The target was the SMODS and SLOG-associating 2TM effector domain-containing protein.

Target sequence: MSRDQILERILYSHYLEQVYSTATGRVDKFISVLMFIFGSTIVFNGNPYVFGFLIVALTAIQTNFQFALKSGLAKKKAADYLKLHTLESKYDDQALMDKLLELEGSDEILWSSLQNIAVLKTQIKLEVQPDLQEKLTLSGKLTKLVFA

Starting minibinder: SEEIREEFEALYNIRKLDVRILKSAIRSLRRYGGDDDEIVNFLVSTAEDFIEDMEEEMEKILEEIES

Backbone model:
């Protein structure tokens, strides 16, 4: 793997973690807003079976996916990738690759639309010509608009 | 860094509020259902289990703040 390929992979990983942090943070906040609404509705004499089920379902989603923790850890990891990219001149090719492997987590971010957005952001940063850049689907453009 | 610590602090505070809302909702559910309301008992027990999970998440977030 060439040094330029290693640097591109570091930059891609930075944007992927950054977009993932934003996306998970926004999903978490949205769920918390719904929990506040449904919890308040129960307190103010809303149907307890309907809103009790709804608040339990939202809580199950939030605890199972842990969006808040994932968002914060991804932001931290995005900062670590950016630091490595900024300080790349301190490392030879092998040391840079070793640092990159150290930063790469075991979890793969599976949101394919986020992966494509990270590719596009990397290409823009590297000044790739627009006709060669990653082309987003309509779903990807909407995801970028809402989450990135 | 300072920005990352502030992010974890904001996340911690949001989760803390969620736990308070859930505890209030549980108290209201208990008042609505009698001791024999199986649906309310299920909802309350399940919510209490999830509160424990949320408090564990809050401890992890706090560790990130203090690191």
């Amino acid at each position: 793997m060439s040094r330029d390929q290693i640097l591109e992979r570091i930059l891609y990983s930075h944007y992927l973690e950054q977009v993932y942090s934003t996306a998970t943070g926004r999903v978490d906040k949205f769920i918390s807003v719904l929990m506040f609404i449904f919890g308040s509705t129960i307190v103010f004499n809303g149907n307890p079976y309907v809103f009790g089920f709804l608040i339990v379902a939202l809580t199950a989603i939030q605890t199972n996916f842990q969006f808040a923790l994932k968002s914060g850890l991804a932001k931290k990891k995005a900062a670590d990738y950016l630091k490595l990219h900024t300080l790349e001149s301190k490392y030879d090719d092998q040391a840079l690759m070793d640092k990159l492997l150290e930063l790469e987590g075991s979890d793969e971010i599976l949101w394919s639309s986020l992966q494509n957005i990270a590719v596009l952001k990397t290409q823009i940063k590297l000044e790739v010509q627009p006709d060669l850049q990653e082309k987003l689907t309509l779903s990807g453009k909407l995801t970028k608009l809402v989450f990135a | 860094s300072e920005e990352i610590r502030e992010e974890f602090e904001a996340l911690y505070n949001i989760r803390k509020l969620d736990v308070r809302i859930l505890k209030s909702a549980i108290r209201s559910l208990r008042r609505y259902g009698g001791d024999d309301d199986e649906i309310v008992n299920f909802l309350v027990s399940t919510a209490e289990d999830f509160i424990e999970d949320m408090e564990e998440e809050m401890e992890k977030i706090l560790e990130e703040i203090e690191s």

All structures and binding effects described here were computed, and none was measured.

The first variant, R15L, ranked far below the starting design, which served as the parent. In the binder's first helix, R15 had formed a salt bridge with target D28 and had hydrogen-bonded to and packed against target Q62. Leucine kept none of this and rested on target A68 instead. A hydrocarbon side chain can neither pair with a carboxylate nor donate a hydrogen bond, so the new contact was probably poor compensation. The swap was dropped.

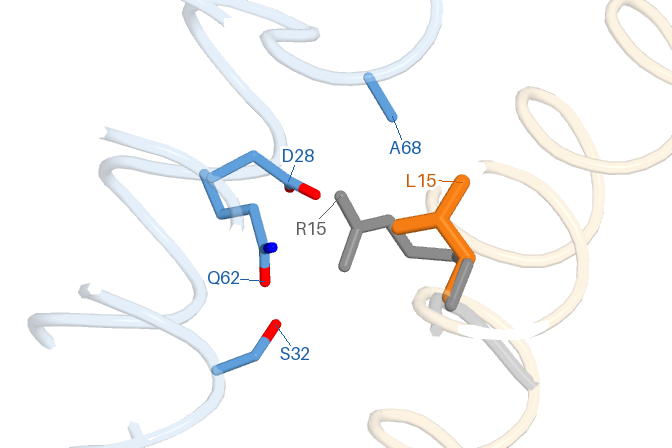
R15L beside target D28, S32, Q62 and A68, with the old side chain in gray, the new one in orange and the target's residues in blue. Only one of the repeated predictions is pictured each time, with dashes for its possible hydrogen bonds; the description keeps to bonds found in a majority of the models.

With E64R, computed binding went down sharply. Near the end of the binder's second helix, E64 had lain against target L73 and formed a salt bridge with target K76. Arginine still reached L73, but the bridge was gone, and a few distant contacts slipped too. Placing a positive charge beside a lysine likely turned attraction into repulsion. The parent kept its glutamate.

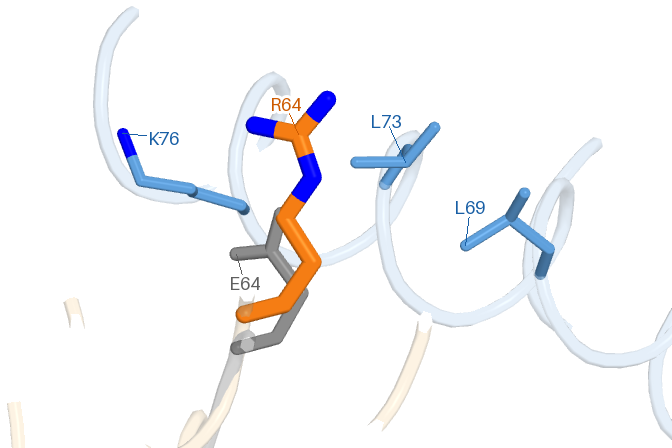
E64R with target L69, L73 and K76.

F50W was predicted to bind worse than the parent. Binder F50, midway along the second helix, had covered target T59, A60 and T63. Tryptophan held on to T59 and A60, packed against target V56 and hydrogen-bonded to its backbone, but let go of T63. Binder L22 also lost touch with target I55. The larger ring may have fitted this patch less comfortably, and despite its extra hydrogen bond it was not retained.

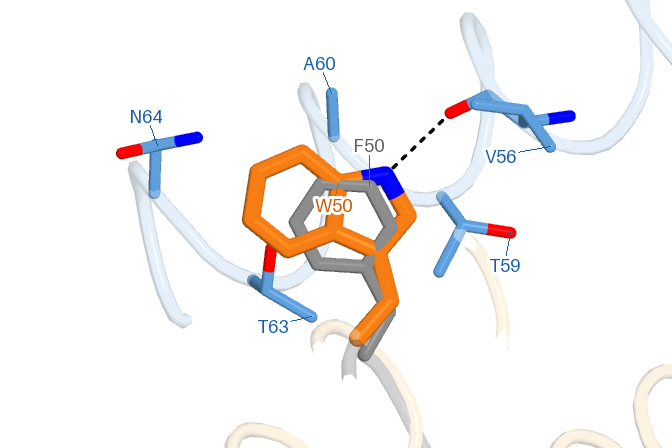
F50W against target V56, T59, A60, T63 and N64.

Predicted binding was much weaker for L29G. Binder L29, late in the first helix, had packed against target I42 and P48, whereas glycine hardly reached either. Removing the side chain presumably left this nonpolar patch uncovered, and the flexibility of glycine may also have loosened the helix. Leucine stayed.

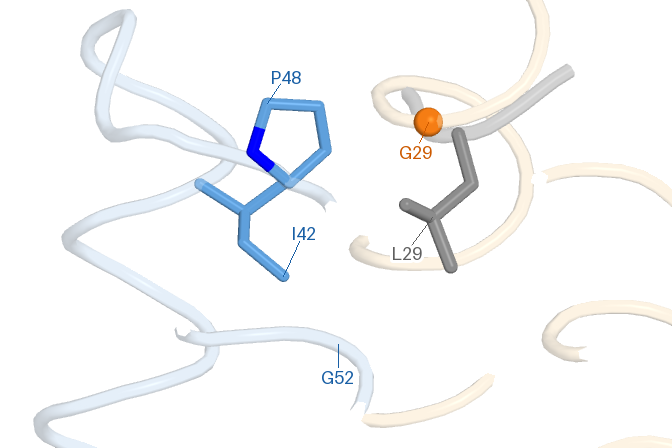
L29G near target I42, P48 and G52.

The variant E3D+L22S+S24V scored far below the parent and was set aside. All three swaps lay in the binder's first helix. Positions 3 and 24 only grazed target K75 and V43, respectively, both before and after. The clearer change was at position 22, where leucine had nestled against target M35 and I55 and the small, polar serine made only faint contact. New contacts appeared nearby, including binder A25 against I55, while others disappeared. Lost hydrophobic packing was a plausible cause, although no swap was tested separately.

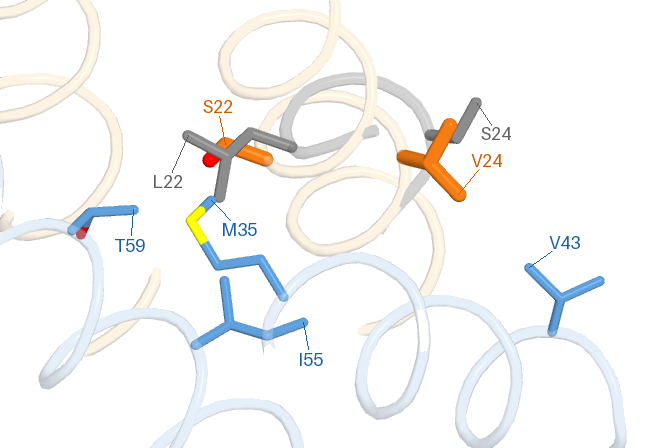
L22S and S24V with target M35, V43, I55 and T59.

E7D+F8Y+L22H also ranked much lower, and the complex could not be modelled with confidence. In the parent, binder E7 had formed a salt bridge with target K75, binder F8 had lain across target G72 and L73, and binder L22 had met target M35 and I55. The swaps shortened the acid and put polar groups into both hydrophobic contacts. Any of these changes could have hurt, but without a trustworthy structure their effects could not be separated. None was kept.

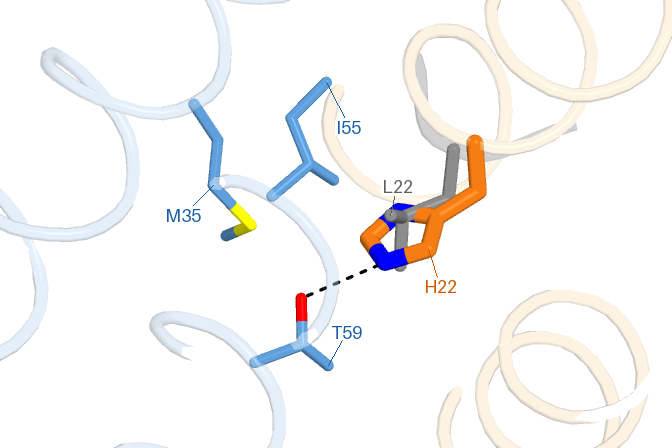
L22H beside target M35, I55 and T59.

For L22Y+I39Y+F50Y, computed binding fell steeply, again with no reliable placement of the binder. Each tyrosine replaced a nonpolar binder residue that had touched the target: L22 at M35 and I55, I39 at Y49, and F50 at T59, A60 and T63. Added bulk or buried hydroxyl groups may have spoiled the fit, though the responsible position remained unknown. The parent was unchanged.

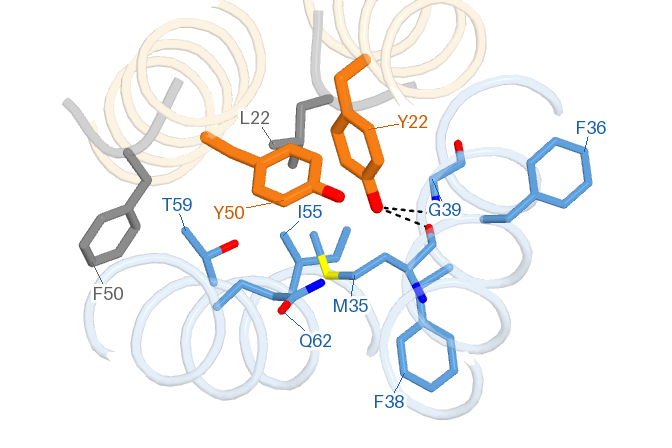
F50Y and L22Y among target M35, F36, F38, G39, I55, T59 and Q62.

D53L ranked about level with the parent. At this position in the binder's second helix, aspartate and leucine both leaned on target T63. The aspartate had made no salt bridge or hydrogen bond with the target, and the leucine found no additional partner, which may explain why the charge mattered so little. The swap was not adopted.

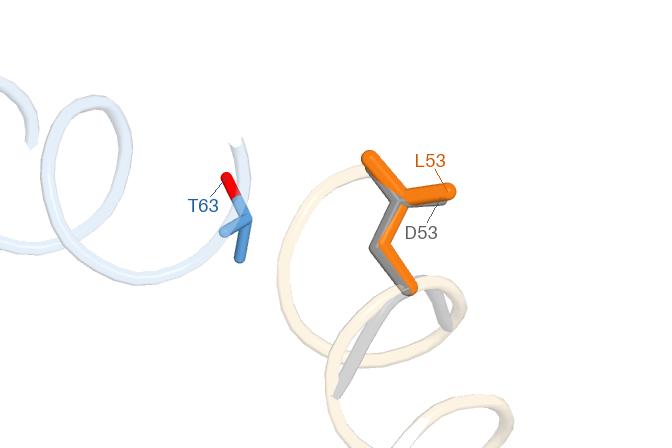
D53L next to target T63.

F8L+F50Y+E57W was predicted to bind far worse and yielded no dependable model of the complex. Besides altering the binder phenylalanines that covered target G72 and L73 and the patch around target T59, it replaced binder E57. That glutamate had packed against target Q66 and L69 and hydrogen-bonded to the L69 backbone, an acceptor role that the tryptophan side chain cannot fill. This variant alone could not show which swap did the damage, and all three were discarded.

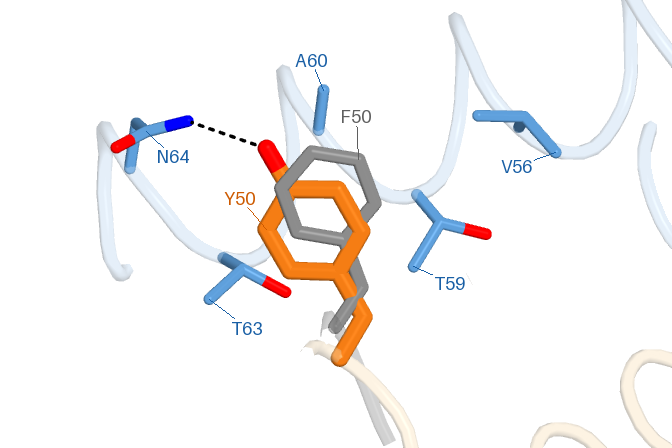
F50Y with target V56, T59, A60, T63 and N64.

I4A+A25E+A47R scored well below the parent, a large drop. Binder position 4 still touched target K76 as an alanine. The other two swaps put long, charged side chains where alanines had merely brushed a largely nonpolar surface. Binder E25 pressed against target G39, while binder R47 packed on target I55 and hydrogen-bonded to the backbone of target G52. Meanwhile, binder L22, S28 and L29 lost their respective contacts with target I55, I42 and P48. Crowding and charge in this region may have disturbed the packing, but no single swap could be blamed. The parent stood.

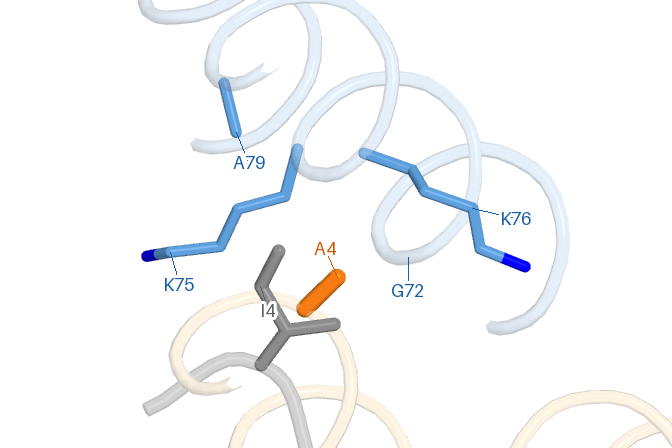
I4A near target G72, K75, K76 and A79.

With F8L alone, predicted binding was far weaker, and the binder could not be placed confidently. Binder F8 had rested on target G72 and L73. Glycine leaves an open, flat spot on a helix, which an aromatic ring may cover better than a branched leucine, although there was no reliable structure to confirm this. Phenylalanine stayed. The result also showed that F8L could have been enough to account for the drop in F8L+F50Y+E57W, leaving the effects of the other two swaps unresolved.

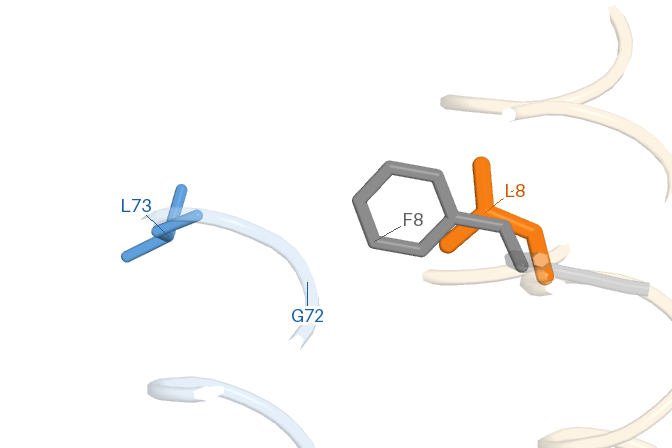
F8L against target G72 and L73.

S24G left computed binding essentially unchanged. Binder S24 had only skimmed target V43, as did the glycine, and a hydrogen bond appeared elsewhere between binder Y32 and target N45. Unlike position 29, this site seemed to have little packing to lose. With no clear gain, the parent kept its serine.

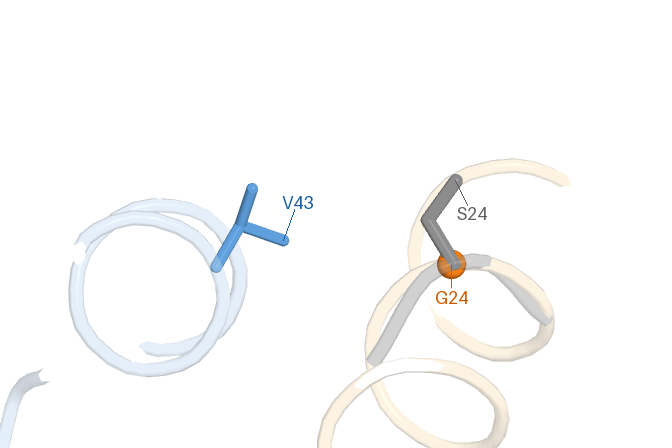
S24G beside target V43.

E7Y ranked higher than the parent. Binder E7, early in the first helix, had packed against target K75 and formed a salt bridge with it. Tyrosine gave up the bridge but stayed against K75, spread onto target S71 and G72, and hydrogen-bonded to S71. Farther away, binder Y32 gained hydrogen bonds to target N45. The ring probably suited the exposed surface around G72, with its hydroxyl finding a polar partner, and this apparently outweighed the lost charge pair. The variant became the new parent.

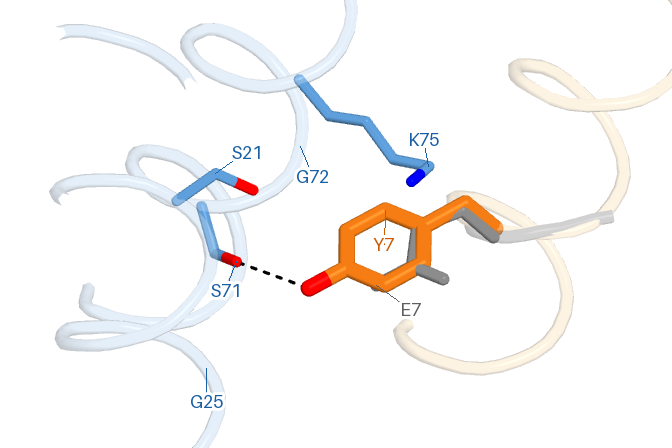
E7Y with target S21, G25, S71, G72 and K75.

Computed binding went up again with A25T+Y32A+V40A. Binder T25 packed against target I55, which alanine had scarcely reached. At the end of the binder's first helix, Y32 had hydrogen-bonded to target N45 and rested on target P48. A32 instead packed against target Y49 and hydrogen-bonded to it through its own backbone. Binder position 40 largely withdrew from Y49, while binder L29 gained contact with it. There were other losses, as binder R15 left target Q62 and binder L22 left I55.

Smaller side chains may have let the binder settle differently around Y49, and threonine may have filled a gap that had not suited glutamate. Because the swaps came together, the credit belonged to the set. All three were carried into the new parent.

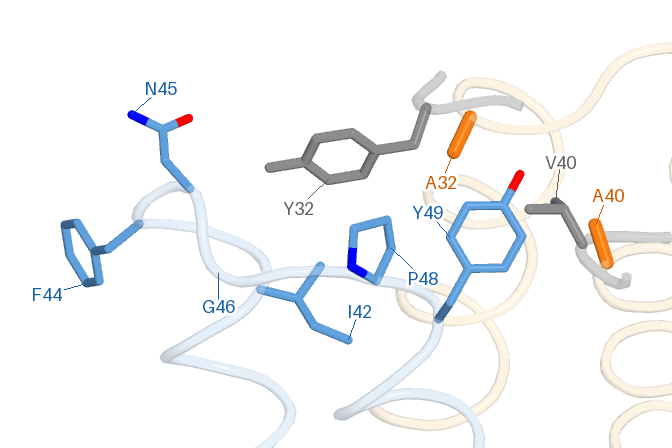
Y32A and V40A near target I42, F44, N45, G46, P48 and Y49.

I14V was predicted to bind about as well as this parent. Binder I14 had sat just within reach of target D28, K29 and S32, and the shorter valine still brushed D28 and S32. Trimming a side chain so loosely engaged probably cost little. Isoleucine was retained.

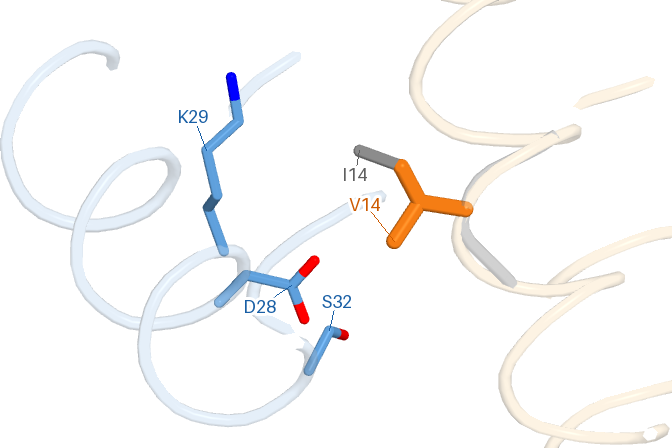
I14V beside target D28, K29 and S32.

A40K scored on a par with the parent. Early in the binder's second helix, lysine made only glancing contact with target Y49, as alanine had. The backbone hydrogen bond from binder A32 to Y49 disappeared without an evident penalty, suggesting that this bond was not essential. The lysine was not carried forward.

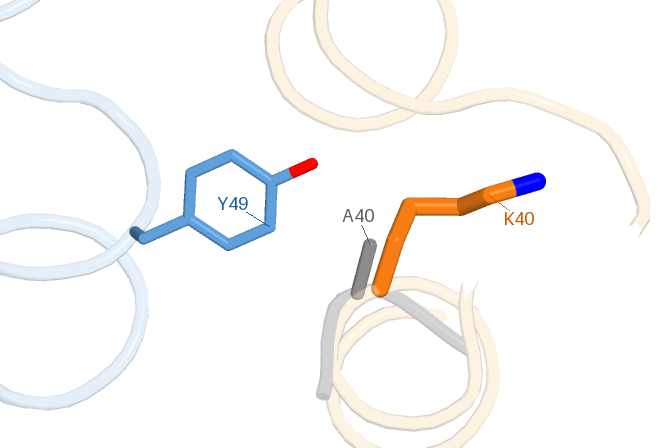
A40K next to target Y49.

The best design overall was therefore E7Y+A25T+Y32A+V40A. It was predicted to bind far better than the starting design, and its interface was modelled with confidence.

Final minibinder: SEEIREYFEALYNIRKLDVRILKSTIRSLRRAGGDDDEIANFLVSTAEDFIEDMEEEMEKILEEIES

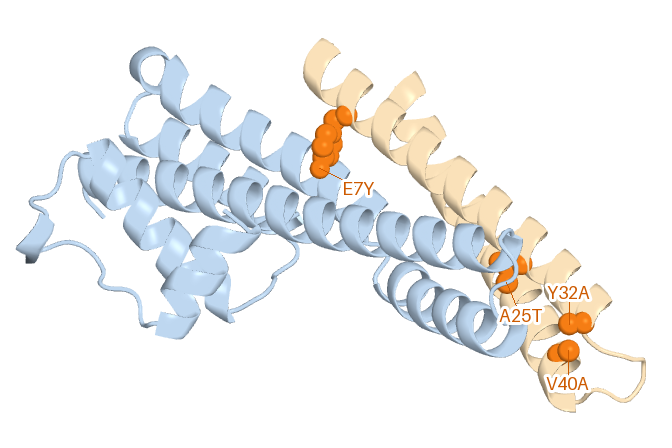
The final complex, with the target in pale blue, the binder in pale orange and the side chains that differ from the start as orange spheres.

For this target, the predictions favored a two-helix binder with well-fitted hydrophobic contacts and specific charge pairs. Around target S71, G72, L73 and K75, they favored aromatic rings: tyrosine at binder position 7 and phenylalanine at position 8. They favored arginine at binder position 15, opposite target D28, and glutamate at 64, opposite target K76. Along the nonpolar stretch, they preferred phenylalanine at binder position 50, over target V56, T59, A60 and T63, and leucine at 29, against target P48 and Y49. Leucine at binder position 22, finally resting on target T59, also looked worth keeping, although it was only ever replaced alongside other residues. Threonine at binder position 25, against target I55, was favored as a set with alanines at 32 and 40, near target Y49.

The predictions argued against removing the charge at binder position 15, reversing it at 64, shrinking the side chains at 8 or 29, or enlarging 50 to tryptophan. Less directly, they discouraged long, charged residues at 25 and 47. Binder positions 14, 24, 40 and 53 tolerated the single swaps tried but gained nothing clear from them.